Student: The site centres on a serine at the start of a helix, between an aspartate and a methionine, in a target called Carrier domain-containing protein.

The target sequence is: MDARFTELLTPFLKFLGEQEITPDTSLRELGLDSMQAIELLFAIEDAFGVTLPDDDMNDDTFATAGSLWTVVRAALDARYAADEAQVTAA

The starting design, a 66-residue minibinder, is: SLRARVERIATEIMRSSAIKIRPIFVMFNAKRLAGKSEGEIDAELDVFRAEVYRRLEAPIAKKLNN

Predicted structure:
């Protein structure tokens, strides 16, 4: 799980304390609420230069840090594939 | 004017995020919203949306000034 992602996620988890964020870390149990989820989403999309699919705004995505990272990584992979295709075609 | 164009782009960015606001709000508050009327939920959503925009104002302005 990317260090940029875990560092970005850290201030949004009110109850994290000194725990390490792992793929199994529950977001809601550590204090993520609806307002923080929106702010986190904006921070992710801005920092990684992606737009997450509207269909992924559901309980499965926001269950753990790992499930959220999976969605972010998929968007990153899709963007990278598009960028590489553009460079190769030039 | 350039200022008006920047403001429209900021509005479009907030609108894109706004599509996600309702499902996230309902998802995180489903238990509390149970039993409320459509009008009560819409009123709470409007308050929540205004607060989201207030909190995102600075980051969006910073992004647009780059």
């Amino acid at each position: 799980m990317d260090a940029r992602f875990t560092e970005l996620l850290t201030p949004f988890l009110k109850f994290l304390g000194e725990q390490e964020i792992t793929p199994d870390t529950s977001l809601r149990e550590l204090g993520l609420d609806s307002m923080q989820a929106i702010e986190l989403l904006f921070a992710i999309e801005d920092a990684f230069g992606v737009t997450l699919p509207d269909d992924d705004m559901n309980d499965d995505t926001f269950a753990t840090a790992g499930s959220l990272w999976t969605v972010v990584r998929a968007a990153l992979d899709a963007r990278y594939a598009a960028d590489e295709a553009q460079v190769t075609a030039a | 004017s350039l200022r008006a164009r920047v403001e429209r782009i900021a509005t479009e960015i907030m609108r894109s995020s706004a599509i996600k606001i309702r499902p996230i709000f309902v998802m995180f508050n489903a238990k509390r919203l149970a039993g409320k009327s459509e009008g009560e939920i819409d009123a709470e959503l409007d308050v929540f949306r205004a607060e989201v925009y207030r909190r995102l104002e600075a980051p969006i302005a910073k992004k647009l000034n780059n």

How should I read the comparisons?

Tutor: Every structure and every verdict on binding here is computed, not measured. Each mutant is made from the best design so far, the template, and compared with it.

Student: What does p.Phe48Ser do in the binder's second helix?

Tutor: The modelled interface deteriorates greatly. Phe48 rests against target Ser34, Met35 and Ile38, whereas the serine mutant has no reliable placement on the target. A small polar side chain probably cannot cover this largely nonpolar patch. The starting design remains the template.

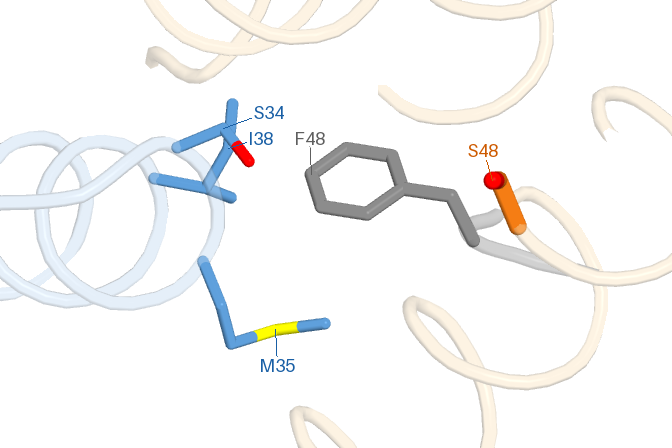
Binder p.Phe48Ser is overlaid on the template's pose, with the old side chain gray, the new one orange, and target Ser34, Met35 and Ile38 blue. Throughout, dashed lines are the polar contacts of just the one model drawn; the text counts only contacts that most of the models share.

Student: And p.Arg55Val, further along that helix?

Tutor: It is predicted to be neutral. Arg55 touches target Met35 and forms a salt bridge with Glu39. Valine still touches both but has no charge, suggesting that this salt bridge adds little. The template keeps arginine.

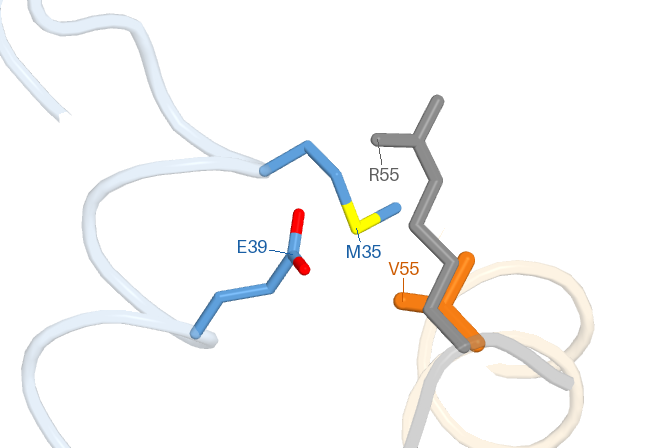
Binder p.Arg55Val is shown with target Met35 and Glu39.

Student: How does p.Ile24Tyr fare in the first helix?

Tutor: It ranks far worse. Ile24 fits among target Ser34, Ile38 and Met57, and with tyrosine the binder's position becomes uncertain. The space probably suits a compact hydrocarbon better than a long ring tipped with a hydroxyl, so isoleucine stays.

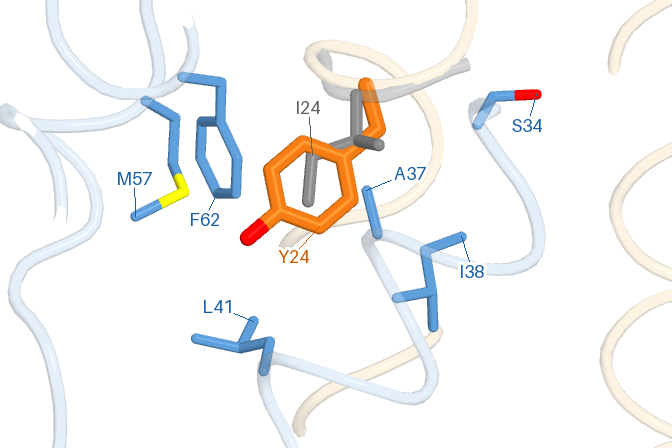
Binder p.Ile24Tyr appears among target Ser34, Ala37, Ile38, Leu41, Met57 and Phe62.

Student: What about p.Met27Ile, one turn along?

Tutor: That mutant is far inferior by the score. Met27 lies against target Met57, Asn58, Asp59 and Phe62, while its backbone hydrogen-bonds to target Arg28. Isoleucine gives no dependable model of the complex. Although also hydrophobic, it is shorter and branches near the backbone, so it may be unable to follow the surface as methionine does.

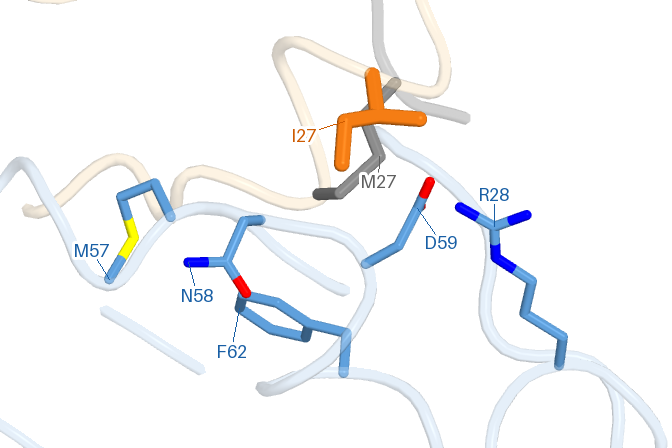
Binder p.Met27Ile is overlaid on the template's pose near target Arg28, Met57, Asn58, Asp59 and Phe62.

Student: What happens with p.Lys63Arg, near the binder's C-terminus?

Tutor: The ranking is essentially unchanged. Either side chain makes a salt bridge with target Asp46, so the two positive residues seem interchangeable. Binder Pro59 loses contact with target Phe42 at no evident cost. The template retains lysine.

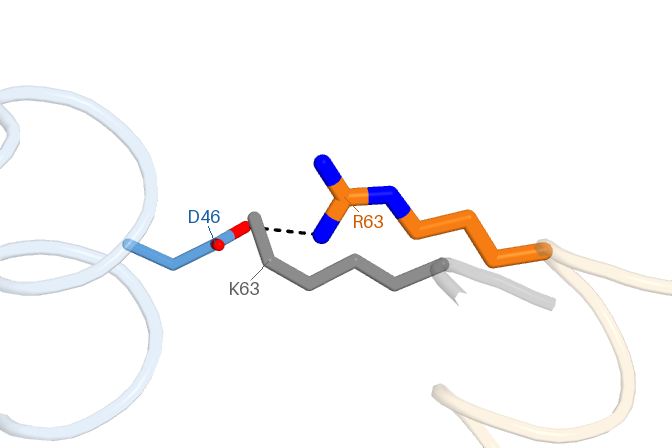
Binder p.Lys63Arg is shown beside target Asp46, with the template overlaid on the mutant's pose.

Student: And p.Glu51Pro, within the second helix?

Tutor: It ranks about the same and is not adopted. Glu51 touches target Met35, and proline also reaches Glu39 and Phe42. Elsewhere, binder Ser17 and Ile21 gain target Phe42, binder Ile24 trades target Ser34 for Phe62, and binder Val52 leaves target Met35 and Ile38. Proline usually strains a helix, but here gains and losses may balance.

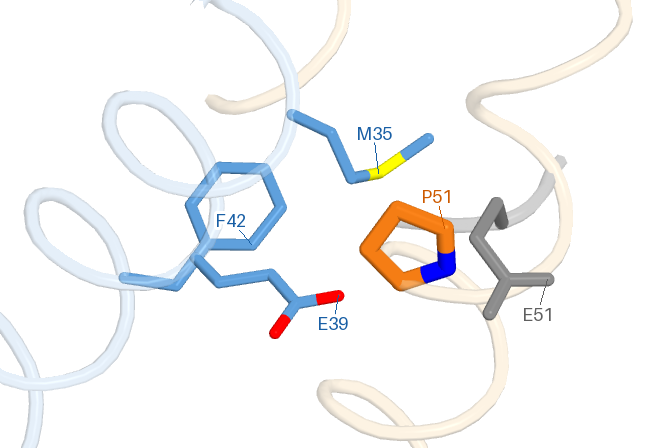
Binder p.Glu51Pro is shown with target Met35, Glu39 and Phe42, with the template overlaid on the mutant's pose.

Student: What does p.Pro59Lys do in the same helix?

Tutor: The modelled interface improves greatly, and this mutant becomes the template. Pro59 touches target Phe42, whereas lysine forms a salt bridge with target Glu39. Binder Lys20, Ile24 and Val52 gain packing against target Asp54, Phe62 and Phe42 respectively, while binder Ile24 leaves target Ser34 and binder Ile60 leaves target Phe42. The new charge pair may help, as may a more regular helix without proline; this mutation cannot separate the two.

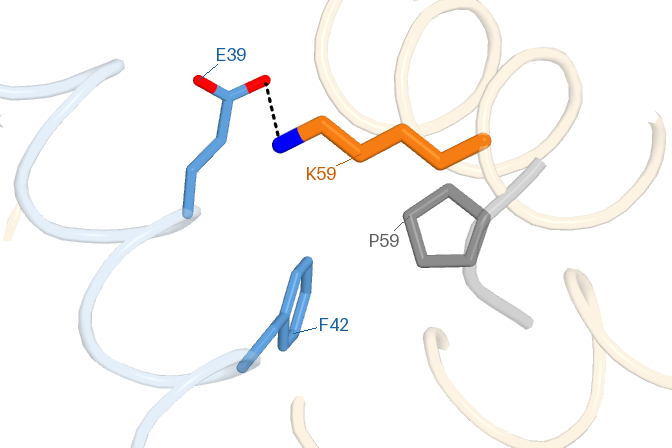
Binder p.Pro59Lys appears beside target Glu39 and Phe42.

Student: How does p.Asn29Asp compare, back in the first helix?

Tutor: It is predicted to be strongly deleterious. Asn29 hydrogen-bonds to target Ser34, but aspartate finds no lasting partner, and binder Lys20 loses its packing against target Leu52. Aspartate has a similar shape but lacks the amide's hydrogen-bond donor, which may matter here. Its charge could also be unwelcome near target Asp33.

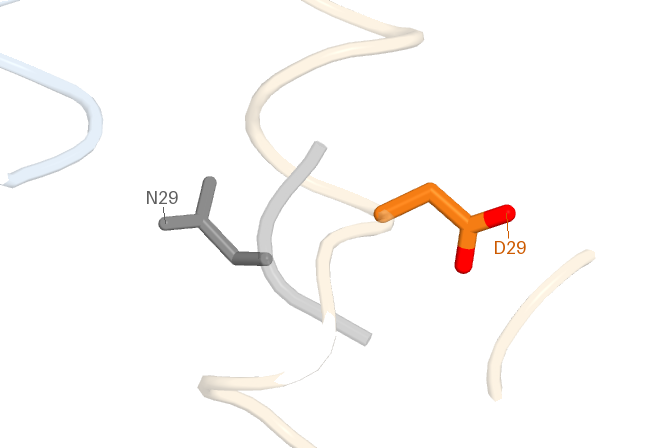
Binder p.Asn29Asp is shown with the template overlaid on the mutant's pose and no target residue close enough to draw.

Student: And next door, p.Phe28Asp?

Tutor: This ranks far worse. Phe28 nestles among target Arg28, Leu32, Asp33, Ser34, Ala37 and Phe62, and the mutant cannot be placed with confidence. Aspartate presumably leaves much of that space empty and brings a charge that is costly to bury.

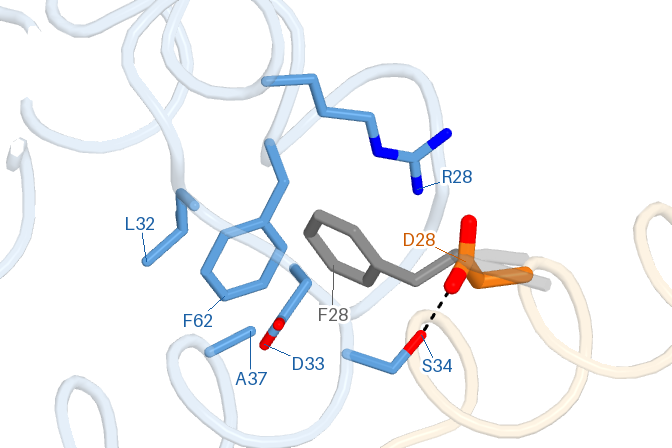
Binder p.Phe28Asp appears among target Arg28, Leu32, Asp33, Ser34, Ala37 and Phe62.

Student: What about p.Arg55Asn in the second helix?

Tutor: By the score it is level with the template, which stays. Arginine's contact with target Met35 and salt bridge with Glu39 give way to a hydrogen bond with Glu39. Together with the valine mutant, this suggests a tolerant position that needs no positive charge.

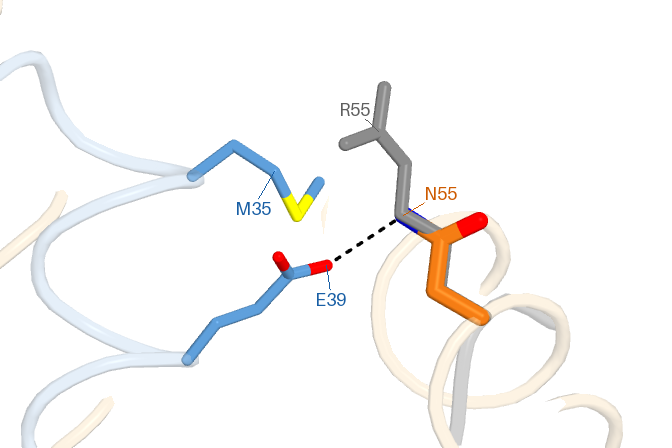
Binder p.Arg55Asn is shown with target Met35 and Glu39.

Student: How does p.Asn29Arg fare?

Tutor: The modelled interface deteriorates sharply. In place of a complex with Asn29 hydrogen-bonded to target Ser34, there is no trustworthy arrangement. Since both a negative and a positive replacement rank far worse, the position probably favors a small, neutral amide.

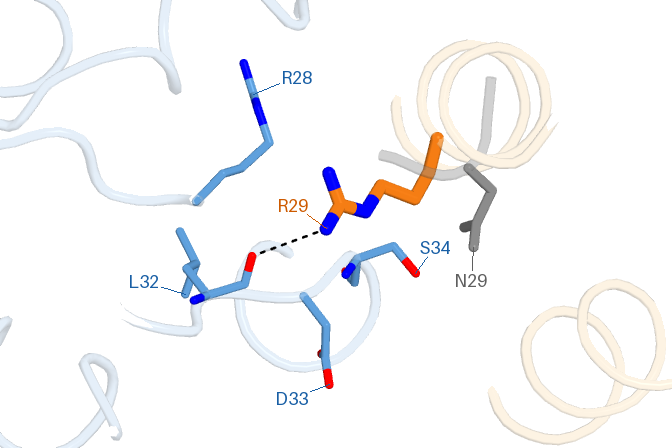
Binder p.Asn29Arg appears near target Arg28, Leu32, Asp33 and Ser34.

Student: What happens with p.Phe25Arg, also in the first helix?

Tutor: It is far inferior by the score. Phe25 only grazes target Ser34, yet the arginine mutant has no convincing placement. Target contacts do not explain this; the ring may instead support the binder's own fold.

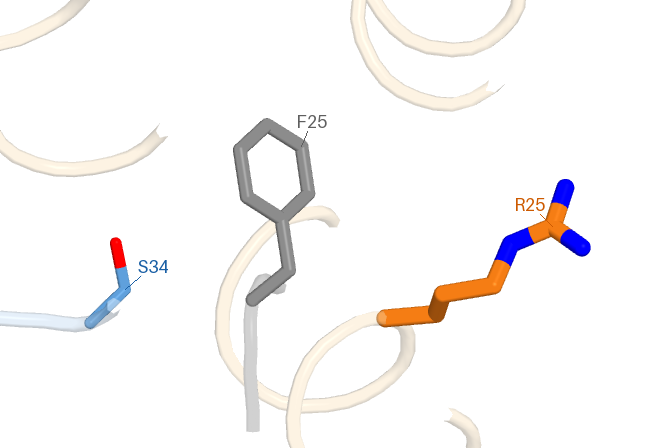
Binder p.Phe25Arg is overlaid on the template's pose beside target Ser34.

Student: And p.Lys59Tyr in the second helix?

Tutor: It ranks far worse, so Lys59 stays. The salt bridge with target Glu39 disappears, and tyrosine touches and hydrogen-bonds to target Asp46. Binder Ile13, Ser16 and Ile24 gain contacts with target Asp46, Glu45 and Ser34 respectively. However, binder Lys20 loses packing against target Leu41 and Asp54, and binder Ile21 leaves target Ile38. Merely avoiding proline seems insufficient, and the ring may shift how the binder sits.

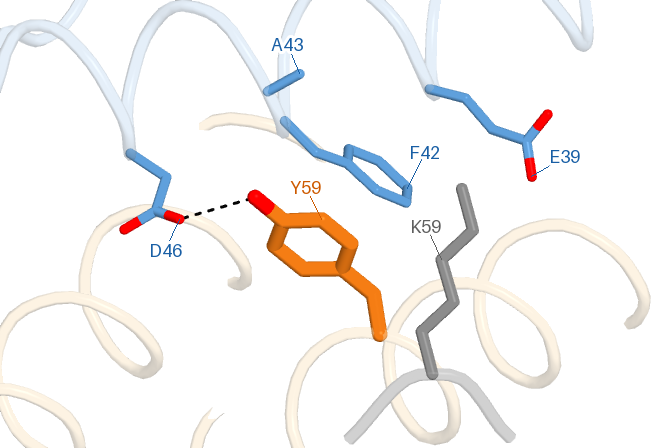
Binder p.Lys59Tyr is shown with target Glu39, Phe42, Ala43 and Asp46.

Student: What does p.Pro23Lys do in the first helix?

Tutor: It is predicted to be beneficial and joins Lys59 in the template. Like proline, lysine touches target Met57, but it adds a salt bridge with target Asp55 and a hydrogen bond to the backbone of target Asp54. Binder Ile24 regains target Ser34, while binder Lys20 loses its salt bridge with target Glu45. A long positive side chain plausibly suits this acidic stretch, and removing proline may also steady the helix.

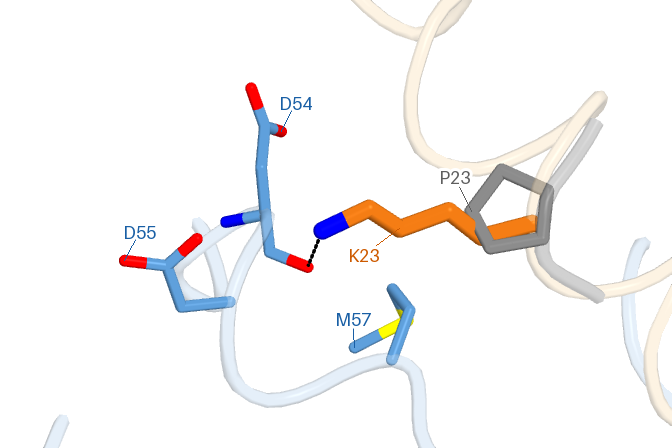
Binder p.Pro23Lys appears beside target Asp54, Asp55 and Met57.

Student: How does p.Met27Tyr compare with that template?

Tutor: The modelled interface deteriorates greatly. Tyrosine keeps methionine's contacts with target Asn58, Asp59 and Phe62, hydrogen-bonds to Asp59, and exchanges Met57 for Ser34, Ala37 and Ile38. Meanwhile binder Lys23 loses its salt bridge with target Asp55, binder Ile24 leaves target Ser34, and binder Phe28 leaves target Arg28. The ring seems to displace its neighbours. Taken with the isoleucine mutant, this points to a preference for a slender, flexible side chain.

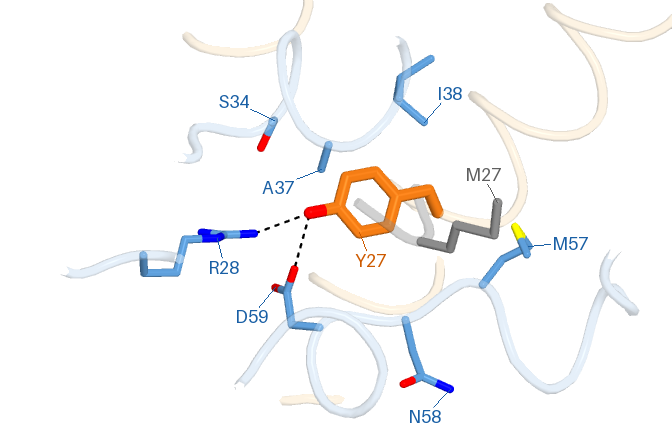
Binder p.Met27Tyr is shown near target Ser34, Ala37, Ile38, Met57, Asn58 and Asp59, with the template overlaid on the mutant's pose.

Student: What about p.Lys20Ile, earlier in the first helix?

Tutor: It ranks worse. Lys20 lies along target Leu41, Leu52, Asp54 and Met57, with a hydrogen bond to the Leu52 backbone and a salt bridge to Asp54. Isoleucine keeps only the packing against Asp54 and Met57. Binder Ile24 gains target Leu41, apparently too little to replace the polar bonds.

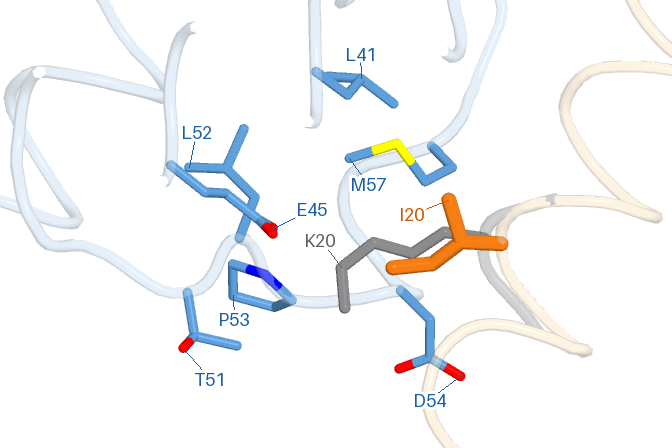
Binder p.Lys20Ile appears near target Leu41, Glu45, Leu52, Asp54 and Met57.

Student: And p.Lys20Tyr?

Tutor: That mutation is predicted to be strongly deleterious. Tyrosine touches target Ile38, Leu41, Asp54 and Met57 and hydrogen-bonds to Glu45, but lacks lysine's bonds to Leu52 and Asp54. Although binder Ile24 gains target Leu41, binder Lys23 loses its salt bridge with target Asp55 and binder Met27 leaves target Met57. Disturbed neighbours may compound the loss of charge.

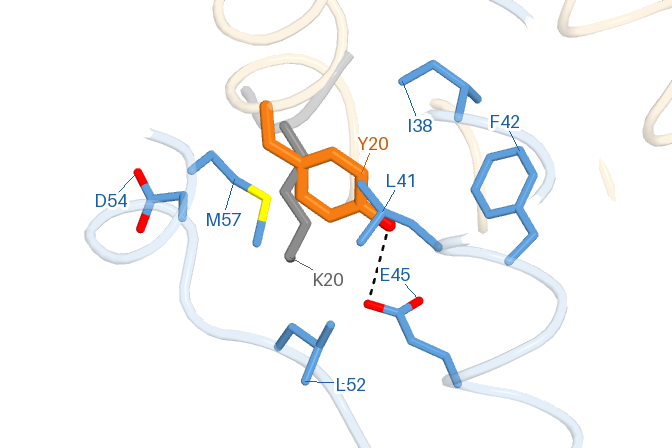
Binder p.Lys20Tyr is shown among target Ile38, Leu41, Glu45, Leu52, Asp54 and Met57.

Student: How does p.Lys20His fare?

Tutor: It is inferior by the score, so lysine stays. Histidine touches target Leu52, Asp54 and Met57 and preserves the hydrogen bond to the Leu52 backbone. It misses target Leu41, however, and the salt bridge with Asp54 becomes a hydrogen bond. The replacements together suggest that this position needs lysine's combination of reach and positive charge.

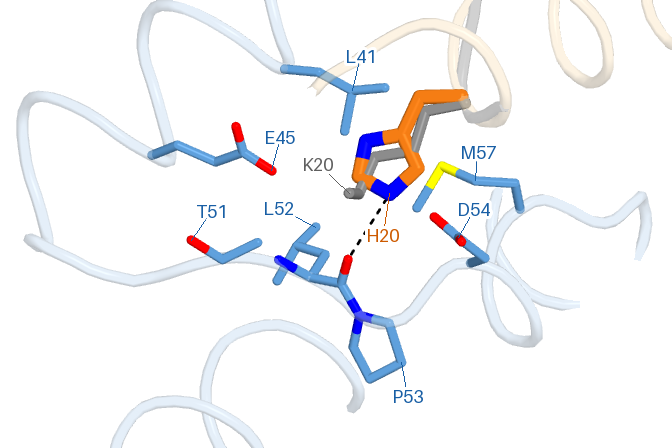
Binder p.Lys20His appears near target Leu41, Glu45, Leu52, Asp54 and Met57.

Student: Which design ranks best overall?

Tutor: The one carrying p.Pro59Lys and p.Pro23Lys. It ranks far better than the start, and its interface is predicted with confidence.

Its sequence is: SLRARVERIATEIMRSSAIKIRKIFVMFNAKRLAGKSEGEIDAELDVFRAEVYRRLEAKIAKKLNN

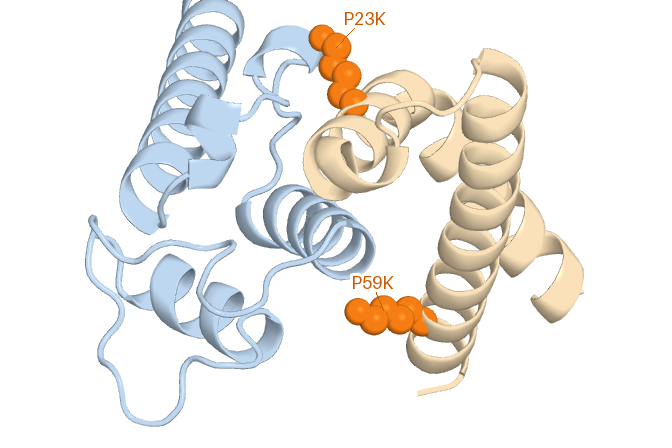
The final complex has the target in pale blue and the binder in pale orange, with binder Lys23 and Lys59 as orange spheres.

Student: So what does this target want from a binder?

Tutor: The predictions favor a closely fitted hydrophobic centre. On the binder, that means aromatic Phe28 and Phe48 around target Ser34, compact Ile24 between target Ile38 and Met57, and flexible Met27 against target Met57 and Phe62. Binder Asn29 offers a neutral hydrogen-bond partner to target Ser34, and binder Phe25 is worth keeping despite its slight contact.

Around that centre, they favor lysines near acidic residues, with binder Lys20 and Lys23 facing target Asp54 and Asp55. Lysine also ranks above proline or tyrosine at binder position 59, although its salt bridge with target Glu39 is not among the final design's contacts, so the benefit may be partly structural. Binder positions 51, 55 and 63 tolerate the replacements tried.

The predictions argue against replacing these phenylalanines with polar residues, placing a charge at binder position 29, branching at position 27, or putting tyrosine at positions 20, 24, 27 or 59. A larger side chain can make new contacts and still rank worse, so its effect on its neighbours deserves as much attention as its own partners.